Biochemist: A phenylalanine in a loop is the only aromatic residue at this site on a bacterial OmpA-like domain-containing protein.

The target sequence is: MRQLTEITVSGYFSQEIDFPAVLQRQSQALQDLVRDEVIAPLAGAETVPGDGKFCVVTIIGHSDRVDTPGLTSEQRRAQELNASQLRAESAQAFLFSELFALVQGAGGTPPVDLASTQNGAIWTVAVGAADLIHTVPANETQRRENRRVVFQVSAFTP

The binder, a nanobody, starts as: QLQLVESGGGLVQPGGSLRLSCEASGFIFSKNPLYWYRQAPGKQRELVAFIFINGFTIYADSVKGRFTISRDNAKNTVYLQMNSLRPEDTAIYYCAKDDDDEEDKRYYWGKGTPVTVSS

The predicted pose of the binder on its target:
Amino acid sequence: MRQLTEITVSGYFSQEIDFPAVLQRQSQALQDLVRDEVIAPLAGAETVPGDGKFCVVTIIGHSDRVDTPGLTSEQRRAQELNASQLRAESAQAFLFSELFALVQGAGGTPPVDLASTQNGAIWTVAVGAADLIHTVPANETQRRENRRVVFQVSAFTP
Amino acid sequence: QLQLVESGGGLVQPGGSLRLSCEASGFIFSKNPLYWYRQAPGKQRELVAFIFINGFTIYADSVKGRFTISRDNAKNTVYLQMNSLRPEDTAIYYCAKDDDDEEDKRYYWGKGTPVTVSS
């Protein structure tokens, strides 16, 4: 059975990149969704490699539009890309740490790094401010909605 | 308690150099981007340079190529090396950090260090 899931975690403060801190501020329901729909399939794919389970997670990092006075357009786009990249990488590191702990706790042999996974993969894509939810944000709440990571999960169970 | 303390300002002739320092405490320095701003008399405070946690830097057009921002996480210190100084660089220079707890975009500011460039 193949499943495709998309989960968005938003609400980063300006220049914040630390995904665990952002996740901890989310509702319990969203924290549970990340645990159950992103982390658990990854761990399941790595716990018993011969059982035919696979899981690929793509983490898309996003920024808000940088409008700091005195910066050029090129500098703003570069900062947007940098922030989105760091957000995706922070989320990737978090997923790997959780994957490691769950595989080990289930009696499997956890991968030593991201390159060592056999049936699971965690990829990152940084898009800067190329895909804004709010193209002209009216307030900081809308800006924090632009600052997000999106988990795209492709899982397969026989 | 959060503190940002600037030093290294002074009087210098045009074409000269100064190195500003900002010593920080009361927050996890390595997880925070840092800014240098300046304010000349009668003018609004303006961005000079920005350094992110991974060493990525941004400079205002007016100082690009002349100023260099850097950080030393072991010393909780951000620096501004100012070369080829001009009279229009005369200002009070402020170290700043984003206010993580604010709904509005605000900064914590140091007290500033004055820089005078005069012929």

How do they meet?

Structural biologist: Every structure and outcome here is a prediction, with no binding measurement behind it. Numbering runs sequentially along each chain, not by an antibody scheme.

The binder's CDR2 supplies most of the contact. Its F50, F56 and I58 lie against target Q79 on a helix, its F52 and I53 reach target I17, and its N54 hydrogen-bonds to target N82. In CDR3, E103 forms a salt bridge with target R144.

Biochemist: Each step mutates the incumbent, the best design so far. What does F50L+E102D do?

Structural biologist: It is predicted to impair binding severely. Leucine replaces the ring against target Q79, and aspartate shortens a CDR3 side chain that grazes target R144. No reliable pose emerges, so the cause is unclear.

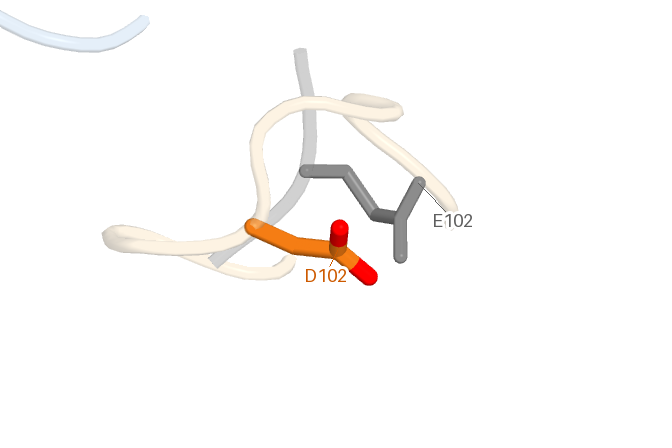
E102D overlaid on the earlier pose, with the old side chain gray and the new one orange; target residues, blue in other close-ups, are too distant to appear. In every panel, a dashed line is a polar contact in that particular model; the discussion ignores those that don't recur across predictions.

Biochemist: And E103D+K105R, in CDR3?

Structural biologist: Predicted binding is essentially unchanged, so the incumbent stays. The shorter D103 loses the salt bridge to target R144, while R105 gains one with target D67 and hydrogen-bonds to target S14. Loss and gain may cancel.

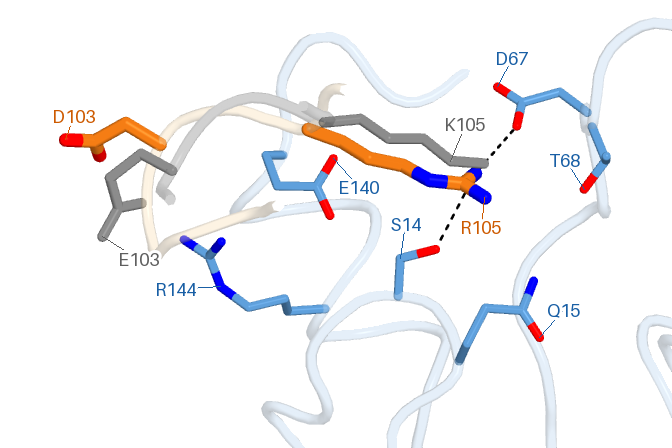
E103D+K105R with target S14, D67, E140 and R144.

Biochemist: What about F50H+D104A?

Structural biologist: This variant is predicted to bind far more weakly and cannot be placed reliably. Histidine brings a more polar ring to target Q79, and alanine removes a CDR3 charge at the edge of the interface. Either could contribute.

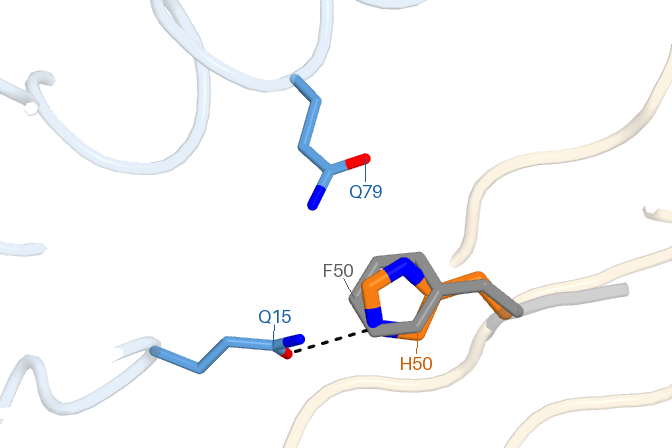
F50H with target Q15 and Q79.

Biochemist: How does F50N+I58N fare?

Structural biologist: It is predicted to impair binding greatly. Two hydrophobic side chains that together cover target L71, Q75 and Q79 become small amides. Lost packing is plausible, though there is no dependable pose to show it.

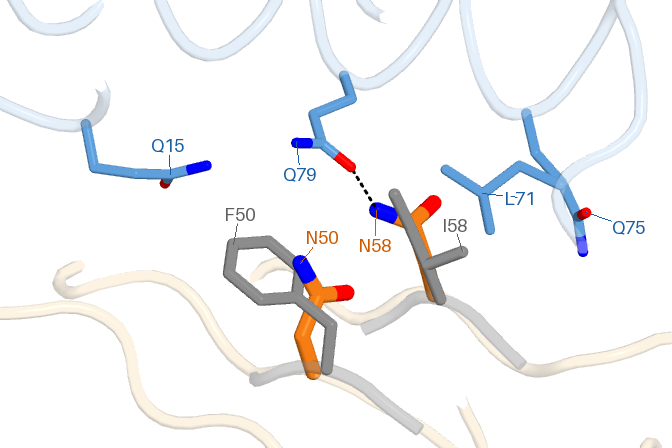
F50N+I58N with target Q15, L71, Q75 and Q79.

Biochemist: What happens with D100W+K105D?

Structural biologist: The pair is predicted to improve binding and enters the incumbent. In CDR3, D100 only brushes target F13, whereas W100 packs against target F13 and E16 and hydrogen-bonds to the target's S14 backbone. D105 contacts target E140 despite their like charges. The broad indole plausibly suits that loop's aromatic ring, but neither mutation is tested alone.

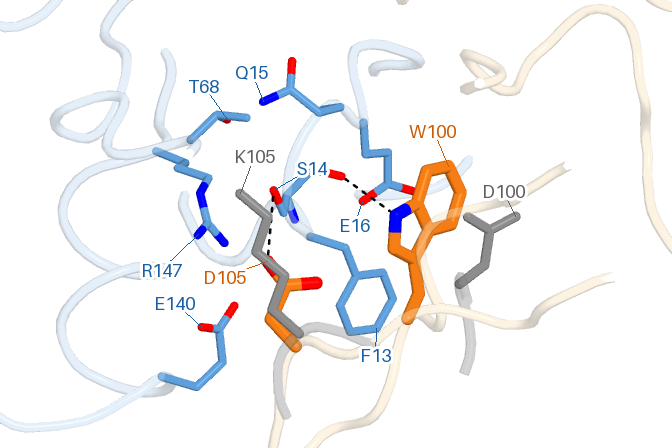
D100W+K105D with target F13, S14, E16 and E140.

Biochemist: And F50W+F56R, in CDR2?

Structural biologist: Together they are predicted to impair binding sharply, leaving no trustworthy pose. Tryptophan may crowd target Q79, while arginine puts a flexible, charged chain where a ring covers target A78, Q79 and N82.

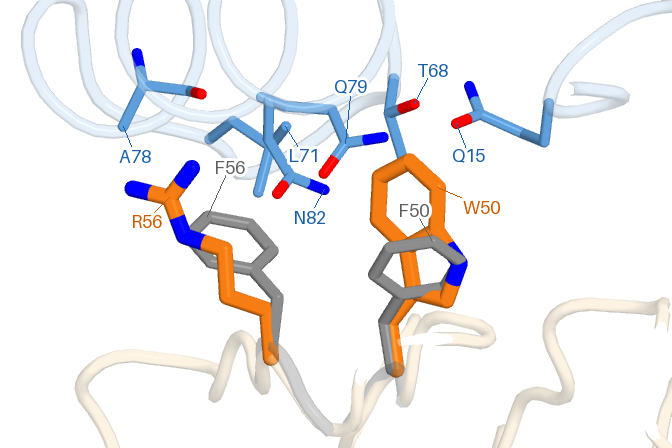
F50W+F56R overlaid on the earlier pose, with target Q15, A78, Q79 and N82.

Biochemist: What comes of I53W+D104H?

Structural biologist: The nanobody is predicted to bind more weakly. In CDR2, W53 keeps isoleucine's contact with target I17 and adds target L86, while binder residue 104 has no lasting contact either way. The contacts do not explain the decline.

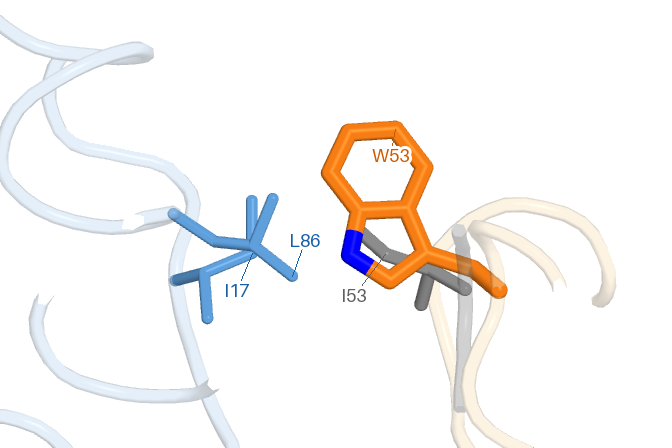
I53W with target I17 and L86.

Biochemist: How about Y59W+Y107K?

Structural biologist: This design is predicted to bind more tightly and becomes the incumbent. CDR2 residue 59 keeps its backbone hydrogen bond to target Q75, and CDR3 residue 107 has no persistent contact before or after. Elsewhere, framework L47 gains target T68, and framework D61 meets target T72 and forms a backbone hydrogen bond with target G70. Binder K31 loses a salt bridge to target D18. The benefit may come indirectly, through a shift in how the nanobody sits.

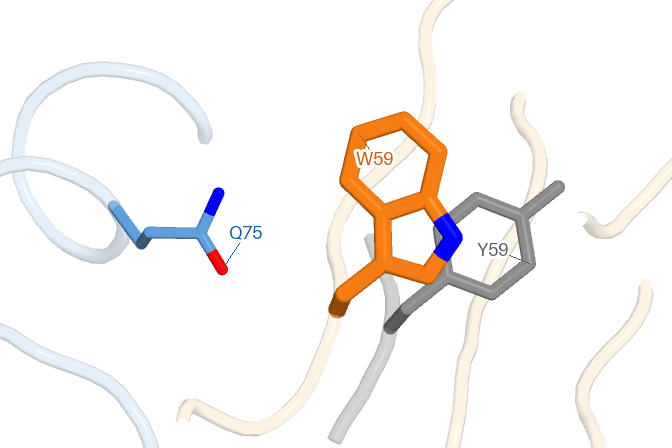
Y59W with target Q75.

Biochemist: What does W100Y+D105N do?

Structural biologist: It is predicted to impair binding. Y100 retains the packing on target F13 and E16 and adds hydrogen bonds to the target backbone at Q15 and E16. N105 still bonds to target S14 and now to target E140 too. The extra bonds bring no net gain, perhaps because burying polar groups costs them their bonds to water.

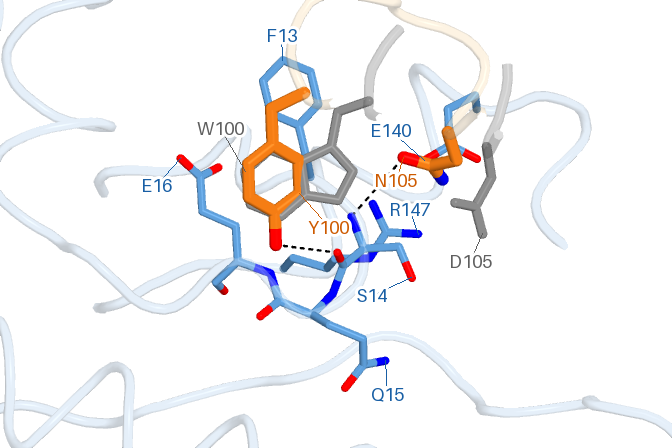
W100Y+D105N with target F13, S14, Q15, E16 and E140.

Biochemist: And F50Y+D104G?

Structural biologist: That variant is predicted to bind more weakly. Where F50 rests against target Q15 and Q79, Y50 hydrogen-bonds to both, and binder residue 104 still only skims target E140. The hydroxyl may be costly to bury, or glycine may loosen CDR3.

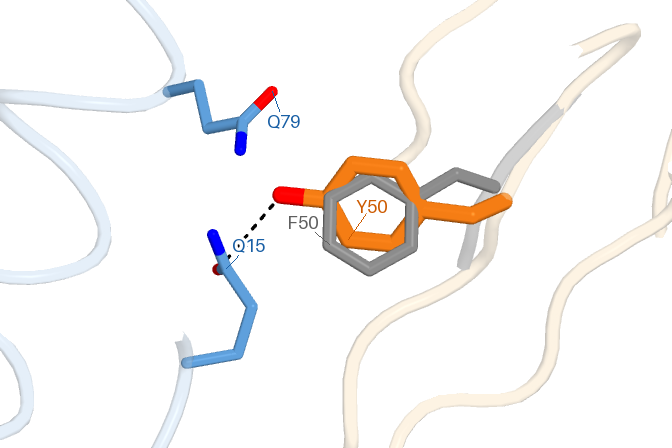
F50Y with target Q15 and Q79.

Biochemist: What follows from Y35K+D105L?

Structural biologist: These mutations are predicted to impair binding heavily. Lysine puts a charge in CDR1 near target Q15, and leucine cannot make D105's side-chain interactions with polar partners such as target S14. Without a credible pose, both explanations remain tentative.

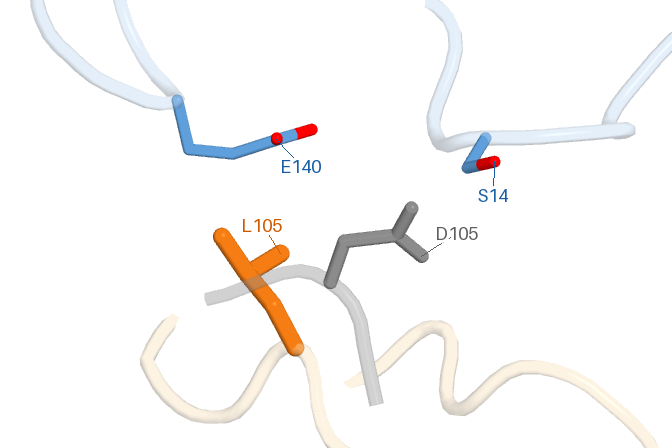
D105L with target S14 and E140.

Biochemist: How does N54V+D105G compare?

Structural biologist: It is predicted to bind much more weakly, with its placement uncertain. Valine lacks the amide suited to target N82, and glycine removes the carboxylate beside target S14, so both CDR2 and CDR3 may lose a hydrogen bond.

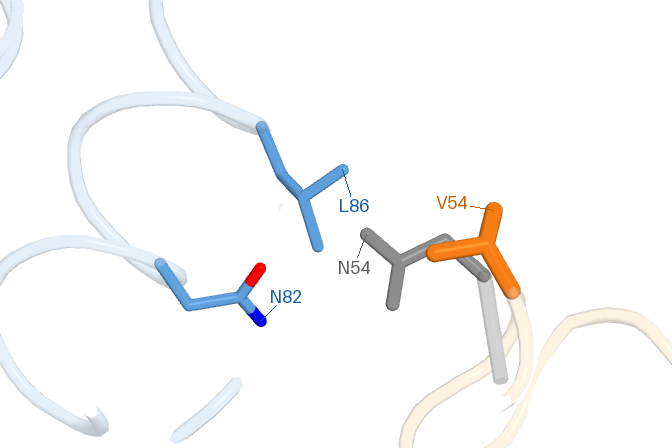
N54V overlaid on the earlier pose, with target N82 and L86.

Biochemist: And Y35F+F50R?

Structural biologist: The pair is predicted to impair binding severely, and no pose is convincing. Binder residue 35, marginal to target Q15, loses only a hydroxyl. Arginine seems the likelier problem, bringing charge to where F50 packs against target Q15 and Q79.

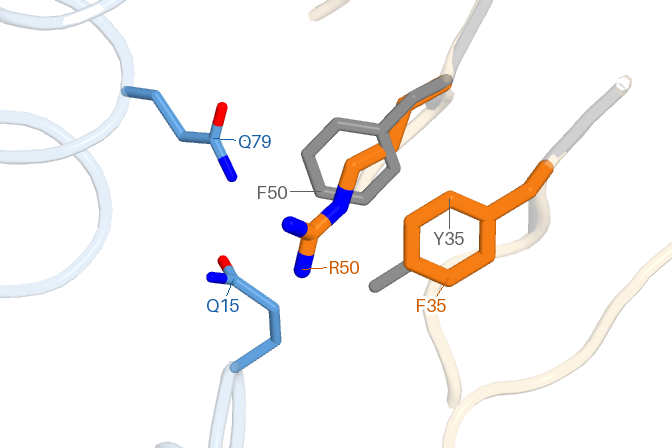
Y35F+F50R overlaid on the earlier pose, with target Q15 and Q79.

Biochemist: What about F56N+D98W?

Structural biologist: This nanobody is predicted to bind far more weakly. Asparagine gives up the ring on target A78 and N82, while tryptophan adds CDR3 bulk near target S14 and Q15. Lost packing or crowding could be responsible, but the new contacts are unresolved.

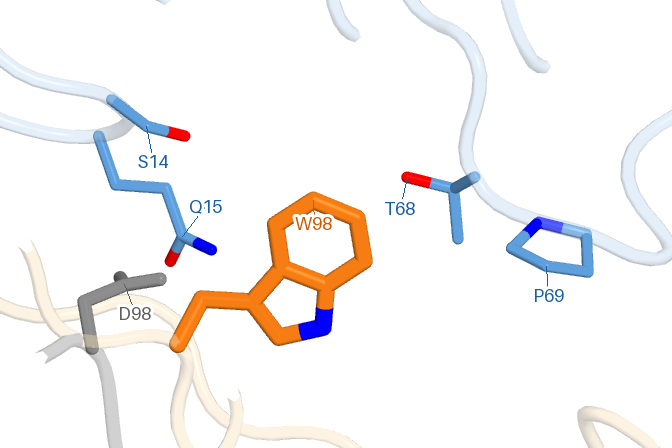
D98W with target S14, Q15, T68 and P69.

Biochemist: What does F50L+E102D do in the present incumbent?

Structural biologist: Here it is predicted to improve binding, and both mutations are kept. L50 holds target Q79 but releases target Q15, and D102 largely withdraws from target F13. Meanwhile binder I58 gains packing on target A78, and binder D105 on target S14 and E140.

The same pair fares very badly in the first step, before the binder has W59, W100, D105 and K107. Those residues may secure the nanobody well enough for it to settle around a smaller side chain.

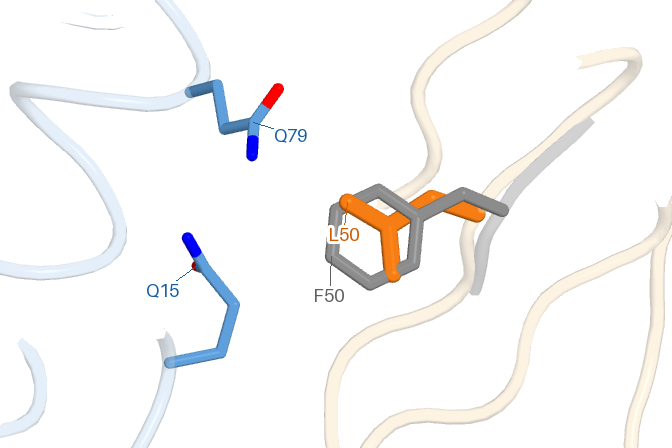
F50L with target Q15 and Q79.

Biochemist: And W59Y+D105P?

Structural biologist: It is predicted to impair binding greatly. Y59 preserves the backbone bond to target Q75. In the incumbent, D105 forms salt bridges with target R144 and R147 and hydrogen-bonds to the target's S14 backbone, whereas proline keeps only packing on target E140. That points to D105P, although W59Y could also act indirectly.

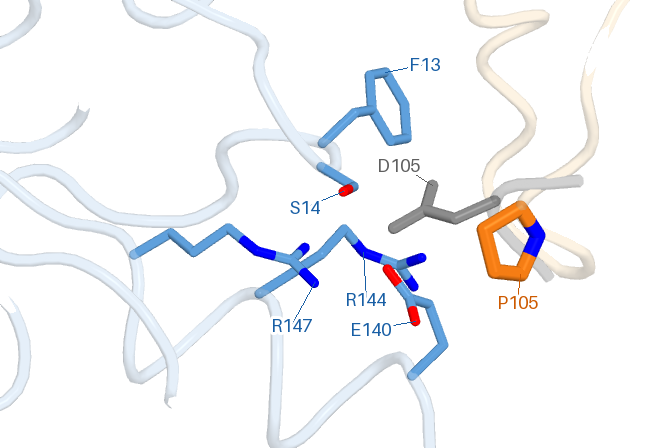
D105P with target F13, S14, E140, R144 and R147.

Biochemist: What happens with W100G+D105P?

Structural biologist: The result is predicted to bind much more weakly. Besides the lost carboxylate, glycine strips away the indole covering target F13, Q15 and E16. Unlike the previous proline variant, this one has no reliable pose, which suggests that W100 helps anchor CDR3.

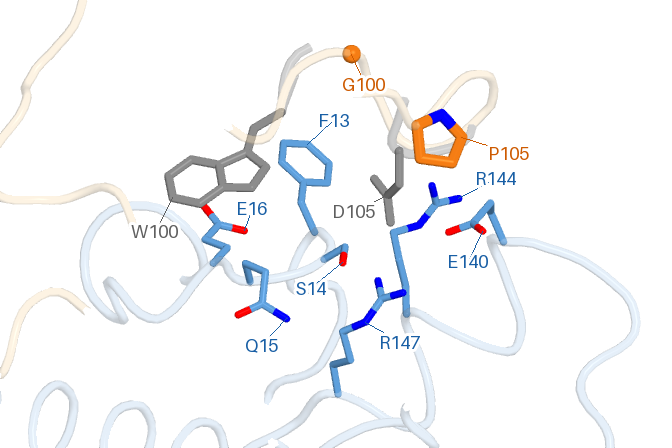
W100G+D105P with target F13, Q15, E16, R144 and R147.

Biochemist: How does I58R+D102E fare?

Structural biologist: It is predicted to impair binding sharply, with no dependable pose. Earlier incumbents tolerate E102, so suspicion falls on arginine, which brings charge to where I58 nestles against target L71, Q75, A78 and Q79.

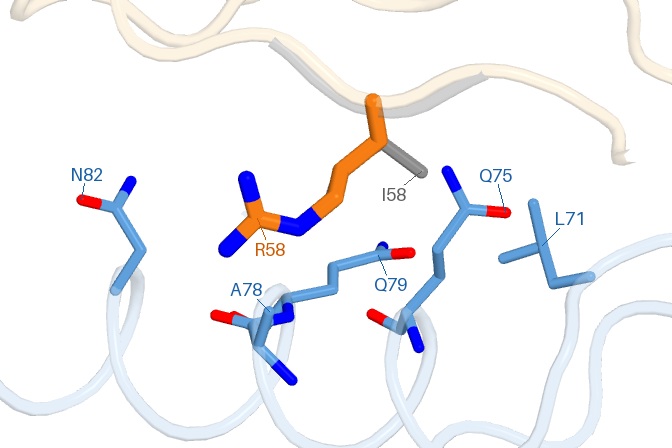
I58R overlaid on the earlier pose, with target L71, Q75, A78 and Q79.

Biochemist: Which design comes out best overall?

Structural biologist: The one carrying F50L+Y59W+D100W+E102D+K105D+Y107K. It is predicted to bind far more tightly than the start, with moderate confidence in the modelled interface.

Its sequence is: QLQLVESGGGLVQPGGSLRLSCEASGFIFSKNPLYWYRQAPGKQRELVALIFINGFTIWADSVKGRFTISRDNAKNTVYLQMNSLRPEDTAIYYCAKDDWDDEDDRKYWGKGTPVTVSS

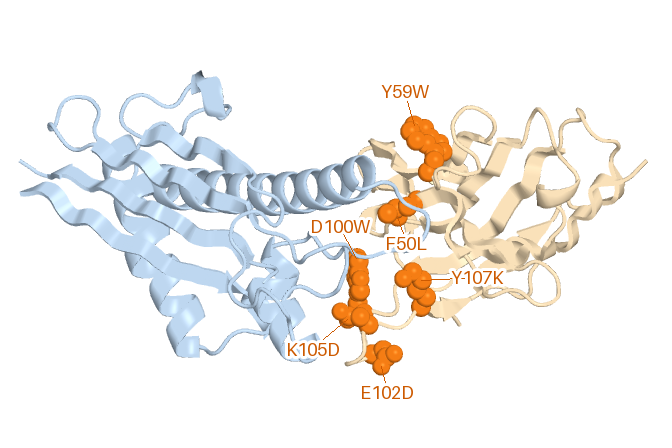
The whole final complex, with the target pale blue, the binder pale orange and side chains that differ from the start as orange spheres.

Biochemist: So what does this target want from a binder?

Structural biologist: The predictions favor a grip on two patches, though paired mutations make each residue's role an inference. Along the target helix from Q75 to L86, they favor hydrophobic CDR2 side chains, namely L50, F52, F56 and I58, with the binder's N54 amide facing target N82. At the target loop from F13 to E16, they favor a large aromatic, binder W100, with binder D105 close by to meet target R144 and R147. Binder W59 and K107 are favored as a pair, apparently indirectly.

They disfavor polar, charged or larger residues at binder position 50, where the choice between leucine and phenylalanine seems to depend on the rest of the design. They also argue against asparagine or arginine at binder positions 56 and 58, against leucine, glycine or proline at 105, and against counting on extra hydrogen bonds alone.